Designing a minibinder against an RNA helicase

The target is an RNA helicase from Myrmicinae, or possibly one domain of it: MCTSTNVGDICVLEVTIDTFKRVQIRRVRYDRNYSDEKFVDVRCIDSGIIHEYIDVRKLMHIPEELLNLPTHVVEIFLADVVPWDEEYMWNQCTNEQVHKWFAENFDGRSYIIGKICLYLGNTIWLDDLKIGTKLIGHPDLIGSSLKKELFSGNFAVWNNNHLSSLLKLCRNCGLTEINGHDISAAHK

The starting minibinder is: RRRRIPRGLILPAQVDPNGEYHLVDFFSDDDDDDDDDDDEAWLRRLLKLPPPIDPDDEIIITPP

In silico complex, binder last:
């Protein structure tokens, strides 16, 4: 059914009877014991759920109309905010602080607002995340900033090179435009 | 130069049928951590995903 099974390819998988999900191939598993069988790990792009050891013969071609639908799950990053130790990954202490900040500030009248710096695929980079509160008969109150929370707690540091390094990588991959903006000017 | 792009903070959100964003508990998934020098492969996978809806310069995320 599906003729291409490379990492990153998007296919359709019947996860249960009559239940079909859009999936992206995460990993190709080479099985030296079964030379005529090929298995993959996939992620459901609309839920984030991972299915491992899927026989590639179960993967179906995705129609263009389904491929063009936005994902139901997005990932949100803070632009130019990196872990305090400048490691590649955020640590668990920081994740717990972020959850605490949400629990303390986010209720039924609250919302979070952020300005989009750029987006790629299902991933969005925001300049900050701020808590807004709806007030009956008044303009909304815009208060707490996640970025300030992380800096004040020494969970994160400012890195002016974070977003620019991403743009450089995009240029090196041959992109000349992101989100309608020309990025080729610094290419050379 | 072997500089990896530092990861930003990941905050999972779901998009409902009306195009509104809602925070969810995201499944922790450190997928592809074994591709140690492959920022380009990561980007190429990301670029294959359909983009989010929205011509606006901002997003608004509401409680579930």
């Amino acid at each position: 059914m599906c003729t291409s099974t490379n990492v990153g390819d998007i296919c359709v998988l019947e996860v249960t009877i009559d239940t079909f999900k859009r999936v992206q191939i995460r990993r190709v598993r080479y099985d030296r014991n079964y030379s005529d069988e090929k298995f993959v790990d996939v992620r459901c792009i609309d839920s984030g759920i991972i299915h491992e050891y899927i026989d590639v013969r179960k993967l179906m071609h995705i129609p263009e109309e389904l491929l063009n639908l936005p994902t139901h799950v997005v990932e949100i990053f803070l632009a130019d905010v990196v872990p305090w130790d400048e490691e590649y990954m955020w640590n668990q202490c920081t994740n717990e602080q972020v959850h605490k900040w949400f629990a303390e500030n986010f209720d039924g009248r609250s919302y979070i607002i952020g300005k989009i710096c750029l987006y790629l695929g299902n991933t969005i980079w925001l300049d900050d995340l701020k808590i807004g509160t709806k007030l009956i008969g008044h303009p909304d109150l815009i208060g707490s900033s996640l970025k300030k929370e992380l800096f004040s707690g020494n969970f994160a540091v400012w890195n002016n090179n974070h977003l620019s390094s991403l743009l450089k990588l995009c240029r090196n991959c041959g992109l000349t435009e992101i989100n309608g903006h020309d990025i080729s000017a610094a290419h050379k | 130069r072997r500089r990896r792009i530092p990861r930003g903070l990941i905050l999972p959100a779901q998009v409902d049928p009306n195009g509104e964003y809602h925070l969810v508990d995201f499944f922790s998934d450190d997928d592809d951590d074994d591709d140690d020098d492959d920022d380009e492969a990561w980007l190429r996978r990301l670029l294959k995903l359909p983009p989010p809806i929205d011509p606006d310069d901002e997003i608004i995320i509401t409680p579930p």

Every structure and every effect on binding described here comes from computation, not from an experiment.

Should the binder's I5L mutant be considered a predicted downgrade from the starting design, our first reference? No, it is essentially a lateral move, and I5 stays. In this loop, isoleucine rests against the target's helical residues S165, L166 and L169. Leucine loses L169 but keeps the others, so a similar hydrophobic side chain seems to serve about as well.

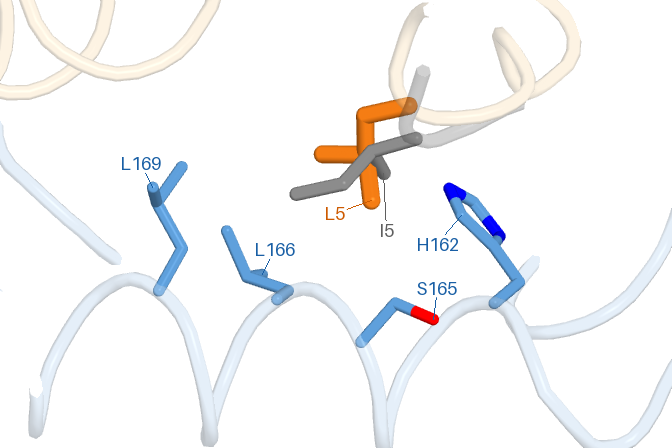
I5L is shown with the old side chain in gray, the new one in orange and target residues H162, S165, L166 and L169 in blue. Here and below, any dashes link polar atoms that lie close in one sampled model; a bond that most other predictions lack is treated as absent in the text.

What is the predicted verdict on P50K: tighter, looser or the same binding? Tighter, and this mutant becomes the reference. The loop proline lies against target L69, P70 and T71. Lysine reaches target N68 as well and forms a backbone hydrogen bond with T71. Proline has no amide hydrogen to donate, so freeing the backbone may matter more than adding a charge.

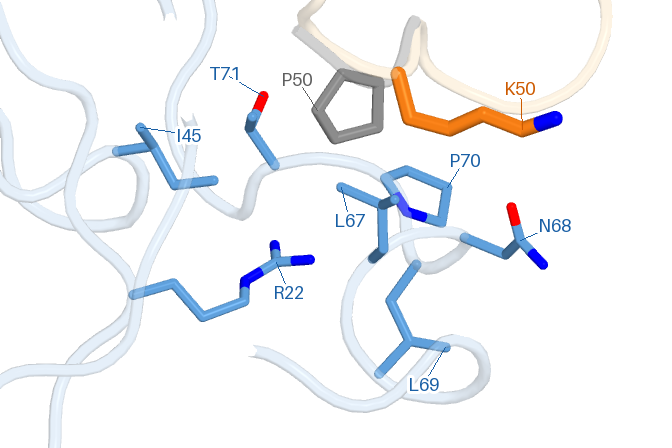
P50K is shown with target N68, L69, P70 and T71.

Are L9P, I61K and P63K together bad news for predicted binding? Yes, and they are dropped. Loop position 9 shifts from target W90 and V98 to E75 and F77. Strand residue 61 loses its backbone bond to target I112 and its hydrophobic contacts with I76 and I112, and brings a positive charge near target K134. Loop position 63 leaves target F106. Any of these changes could be responsible.

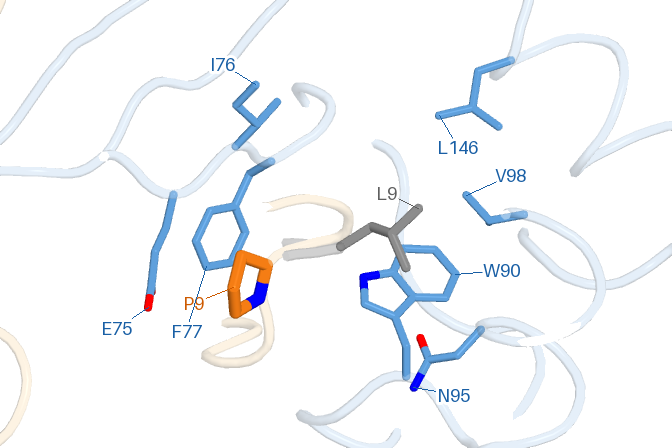
L9P is shown with target E75, F77, W90 and V98.

Does the mutant with Q14D, D33G and I59M count as a computed downgrade? Yes, so the reference stands. Strand position 14 and loop position 33 only graze the target before and after. In its strand, M59 keeps the backbone bond to target G114 and adds contact with I76 and I124. The contacts do not explain the decline.

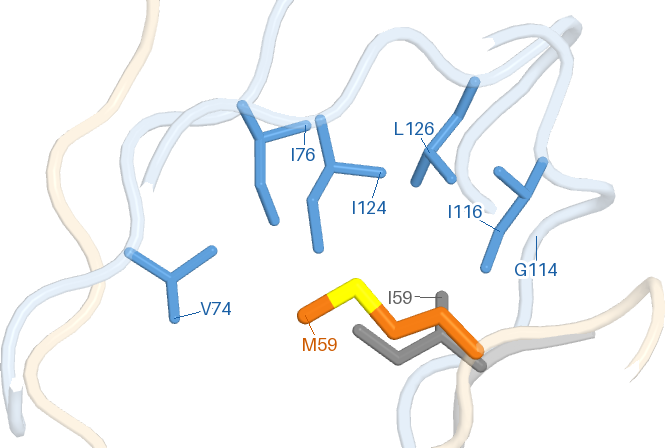
I59M is shown with target I76, G114, I116 and I124.

With L11F, E40R and D57E, is modelled binding tighter, looser or the same? About the same, and none is kept. The larger strand residue F11 trades target F102 for L78, V98 and L146, staying in hydrophobic surroundings. Helix position 40 still meets target C173, and loop position 57 still bonds to target I116 through its backbone, which may explain the tolerance.

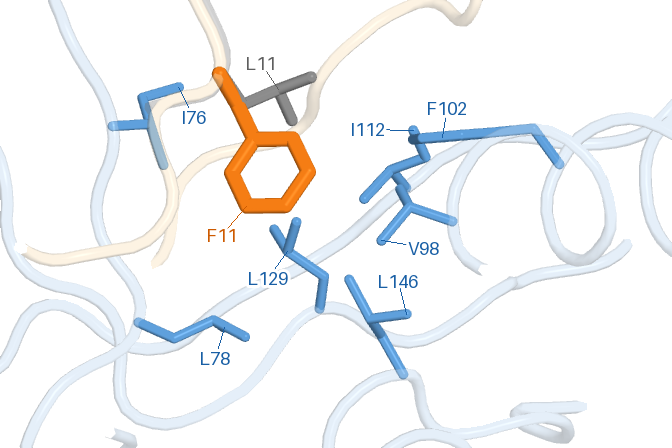
L11F is shown with target I76, L78, V98 and F102.

Is pairing D31E with I59Y expected to be bad news for binding? Yes, and the pair is discarded. Loop position 31 eases away from target I50. Tyrosine at 59 loses the backbone bond to target G114 and the contacts with I116 and L126, while binder D57 loses its bond to target I116. The ring may be too bulky for this strand pairing, though its effect is not isolated.

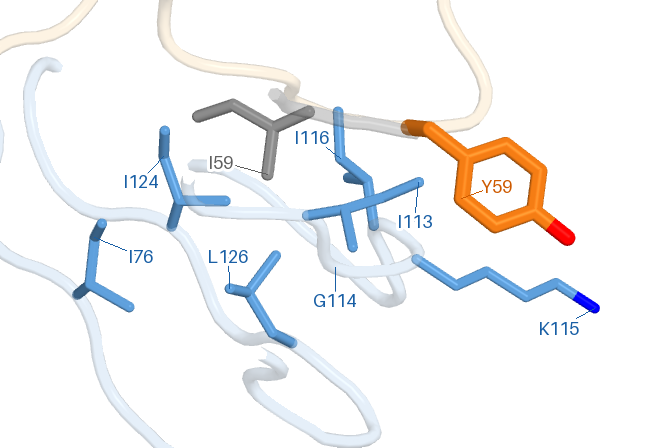
I59Y is shown with target G114, K115, I116 and L126.

Should R4L, L46T and I61E together be considered a predicted downgrade? Yes, a large one, and the reference is unchanged. Beforehand, loop residue R4 meets target Y88, helix residue L46 meets target L120, G121 and T123, and I61 pairs with target I112. The mutant cannot be placed reliably on the target, so its contacts are unknown. Making hydrophobic positions polar or charged is a plausible cause.

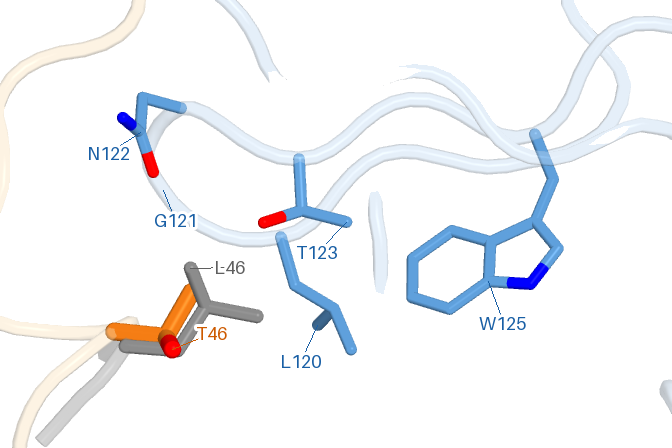
L46T is shown with target L120, G121, T123 and W125.

What is the computed verdict on P12R with L23P: tighter, looser or the same? Tighter, and both strand substitutions join the reference. Where P12 only brushes the target, arginine lies along G48 and V73 and forms a salt bridge with E75, despite the target's positive R43 nearby. P23 keeps target F106 but gives up I112. The arginine looks the likelier contributor, but neither substitution is tested alone.

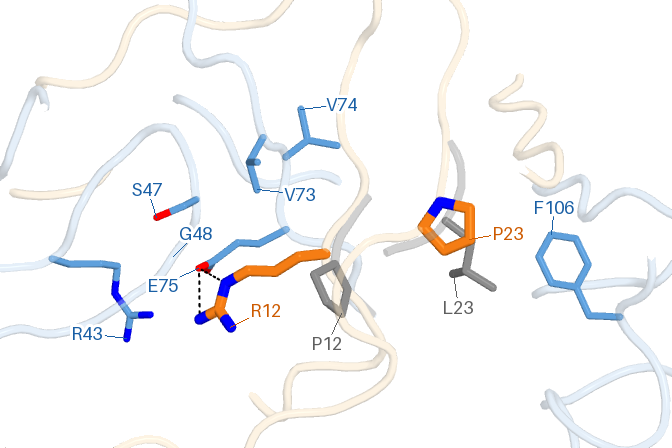
P12R and L23P are shown with target R43, V73, E75 and F106.

Do F26L, F27A and P55L spell bad news for predicted binding? No, good news, and all three are carried forward. Strand position 26 moves from target F102 and F106 to H99 and F102. In the adjoining loop, A27 replaces the ring's contacts with target N95 and H99 with a hydrogen bond from its backbone to H99. Loop residue L55 keeps target Y119 and adds I116. Both a better fit along the target helix and added hydrophobic contact could contribute.

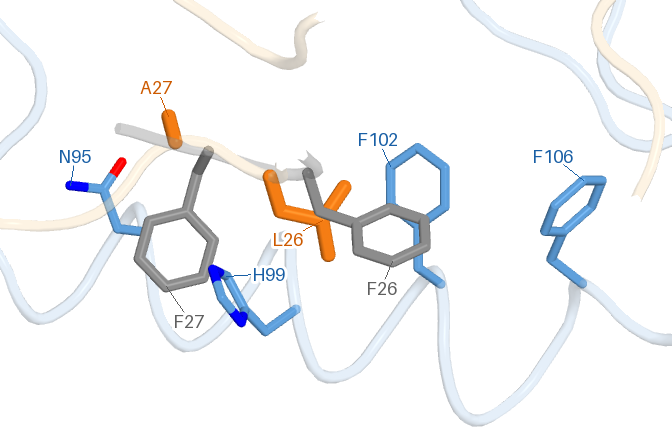
F26L and F27A are shown with target N95, H99, F102 and F106.

Is K48R a modelled downgrade from this reference? No, it is a sideways step, and K48 stays. At this helix position, either residue forms a salt bridge with target D9. Arginine hydrogen-bonds to the backbone of target G8, which lysine simply leans against. The shared positive charge probably makes them interchangeable.

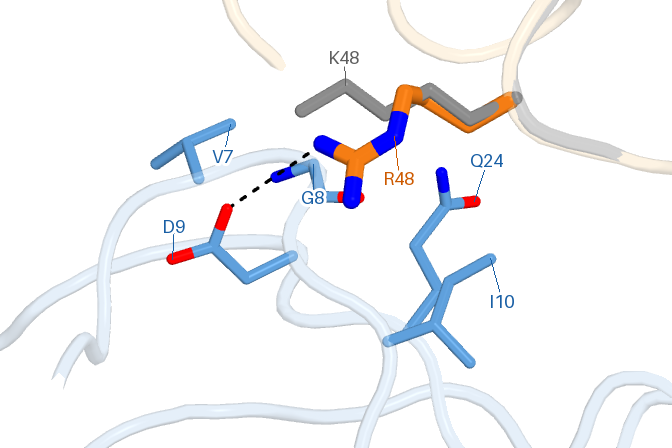
K48R is shown with target G8 and D9.

When K48R comes with D57G, is expected binding tighter, looser or the same? About the same, so neither is adopted. The salt bridge to target D9 persists, and glycine preserves the loop's backbone bond to target I116. As with D57E, the side chain at 57 appears to matter little.

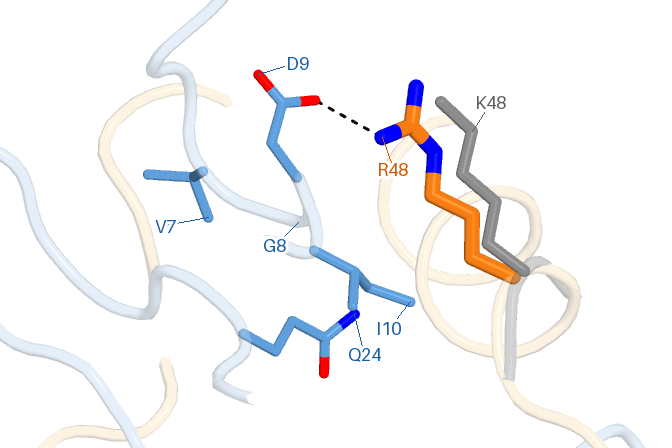
K48R is shown with target V7, G8, D9 and Q24.

Is Q14I bad news for computed binding? No, neither good nor bad, and Q14 remains. The strand glutamine skims target H72 and V73, while isoleucine sits more fully against H72. That extra contact apparently adds little.

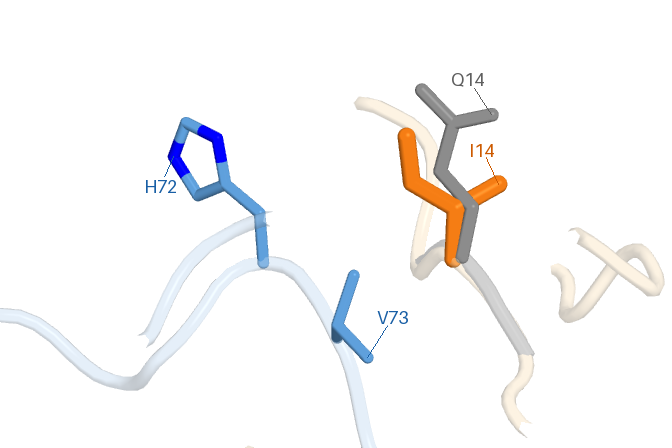
Q14I is shown with target H72 and V73.

Would V24L, D34N and L49N amount to a predicted downgrade? No, essentially a lateral move, and they are not retained. Strand position 24 and loop position 34, previously without lasting contacts, reach target V73 and M89 respectively. Loop position 49 exchanges hydrophobic contact with target I45 for a hydrogen bond to Q24. Binder R7 and R12 lose some contacts, so gains and losses may cancel.

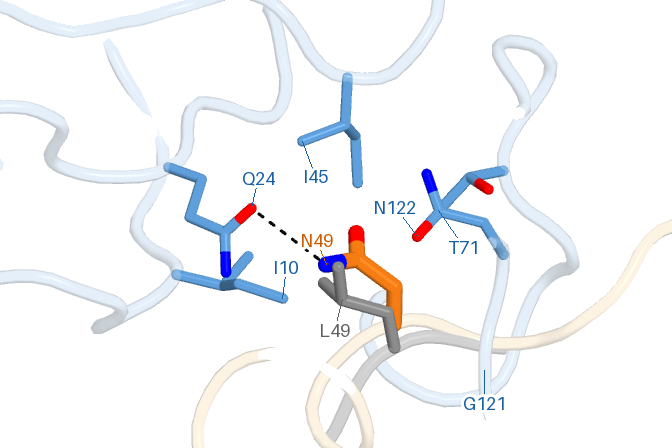
L49N is shown with target Q24, I45, T71 and N122.

How does modelled binding come out for L9R: tighter, looser or the same? About the same, and L9 stays. Both side chains lie against target E75 and F77, and arginine adds a salt bridge to E75. Binder R12 already pairs with that glutamate, which may limit the value of another positive charge.

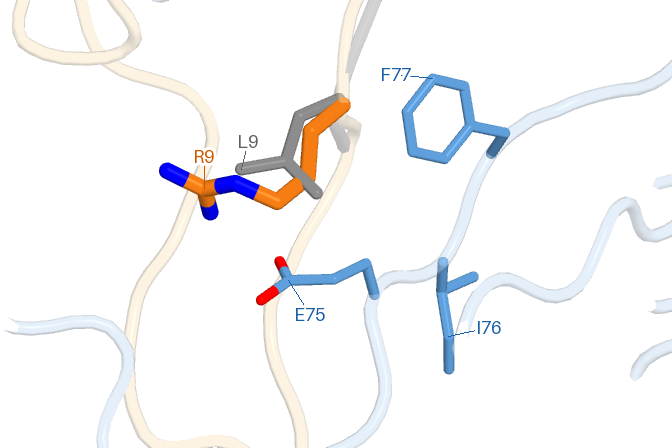
L9R is shown with target E75 and F77.

Are L46I and L49N predicted to be bad news for binding? No, they make little difference and are left behind. Helix position 46 stays hydrophobic while switching from target T123 to L120. N49 again trades target I45 for a hydrogen bond to Q24, suggesting that this partly polar site accepts either kind of side chain.

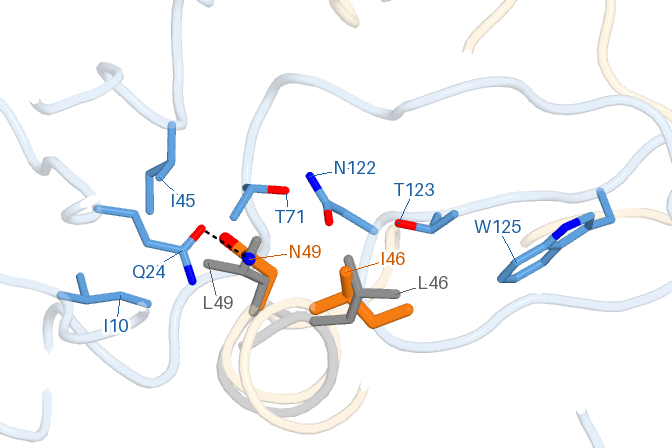
L46I and L49N are shown with target Q24, I45, N122 and T123.

Should the mutant with R3Q, R12W and I53W be called a computed downgrade? Yes, and it is set aside. In the loops, Q3 gains a hydrogen bond to target N159 and W53 stays on target P70. W12 still touches target E75 but cannot form the salt bridge, and binder L26 leaves target H99 and F102. Either loss might account for the result.

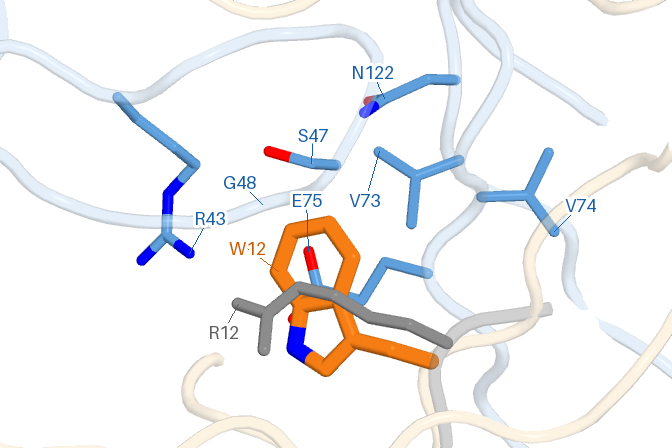
R12W is shown with target R43, V73, V74 and E75.

Do R3L, D29N and E58I leave predicted binding tighter, looser or the same? About the same, and the reference holds. Loop position 3 has no stable contact either way, while loop position 29 swaps target Q92 for a hydrogen bond to the backbone of W90. Strand position 58 loosens its contact with target I113, seemingly at little cost.

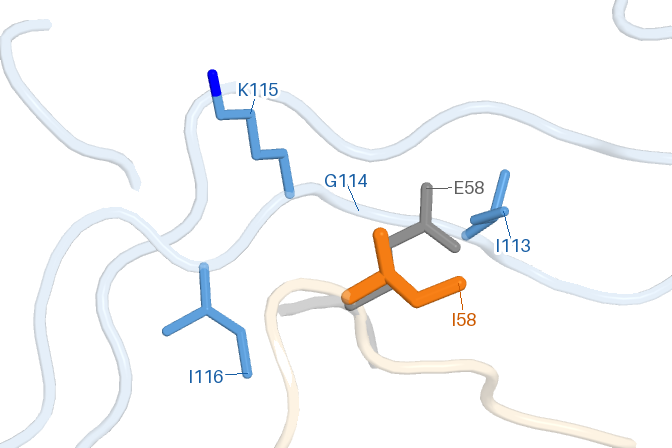
E58I is shown with target I113, G114, K115 and I116.

Are I10T, D25L and D32S bad news for modelled binding? Yes, and none is kept. Strand residue I10 bonds to the backbone of target I76 and nestles among F77, L78, W90 and L146, whereas the smaller, polar threonine retains only F77. Strand residue L25 and loop residue S32 merely graze target H99 and M89 respectively. The loss at position 10 is the likeliest cause, though it is not isolated.

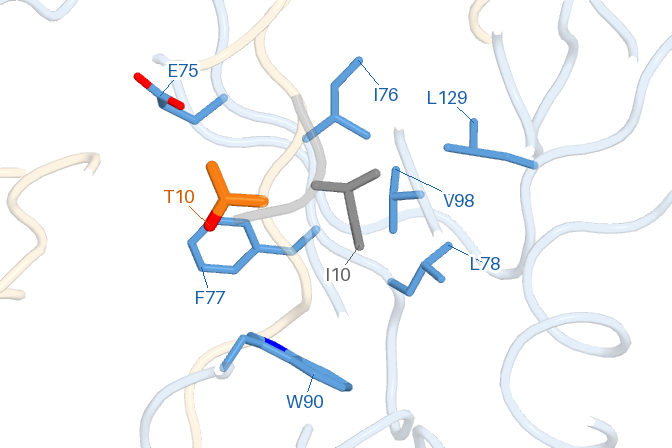
I10T is shown with target I76, F77, L78 and W90.

The best design overall carries P12R, L23P, F26L, F27A, P50K and P55L. It has a confidently modelled interface and is predicted to bind far better than the starting design: RRRRIPRGLILRAQVDPNGEYHPVDLASDDDDDDDDDDDEAWLRRLLKLKPPIDLDDEIIITPP

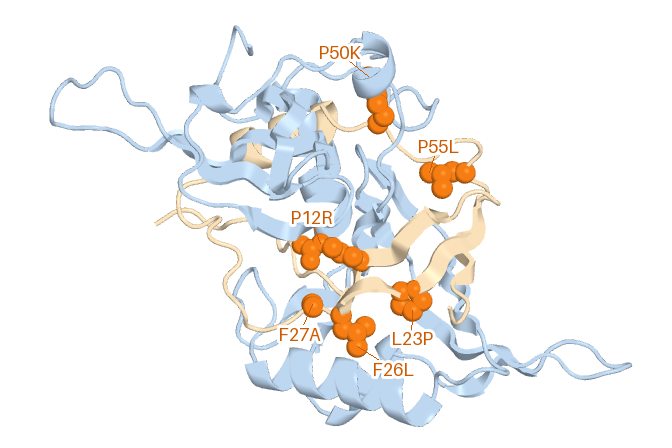
The final complex is shown with the target in pale blue, the binder in pale orange and the side chains that differ from the start as orange spheres.

What does this target want from a binder? The predictions favor backbone pairing supported by hydrophobic side chains. Binder residues 10, 11, 13 and 15 pair with the target stretch from H72 to I76, and binder residues 57, 59 and 61 with the stretch from I112 to I116. Isoleucine is favored at 10, 59 and 61, while 11 accepts leucine or phenylalanine. The binder's helix lays W42, L43 and L47 on a hydrophobic target surface that includes L120, W125, L166 and L169, and its opening loop holds target Y88 and W90.

Around this core, the predictions favor lysine over proline at binder position 50, probably for its backbone bond to target T71. They also favor arginine at 12 beside target E75, leucines at 26 and 55 and a small residue at 27, although these come from grouped substitutions. Either lysine or arginine at 48 suits target D9.

The mutants predicted to be weaker, all with several substitutions, suggest avoiding a polar residue at binder position 10, tryptophan at 12, methionine or tyrosine at 59, and either charge at 61. Extra contacts at 9 or 14 bring no clear predicted gain, so preserving the paired strands and their hydrophobic fit comes first.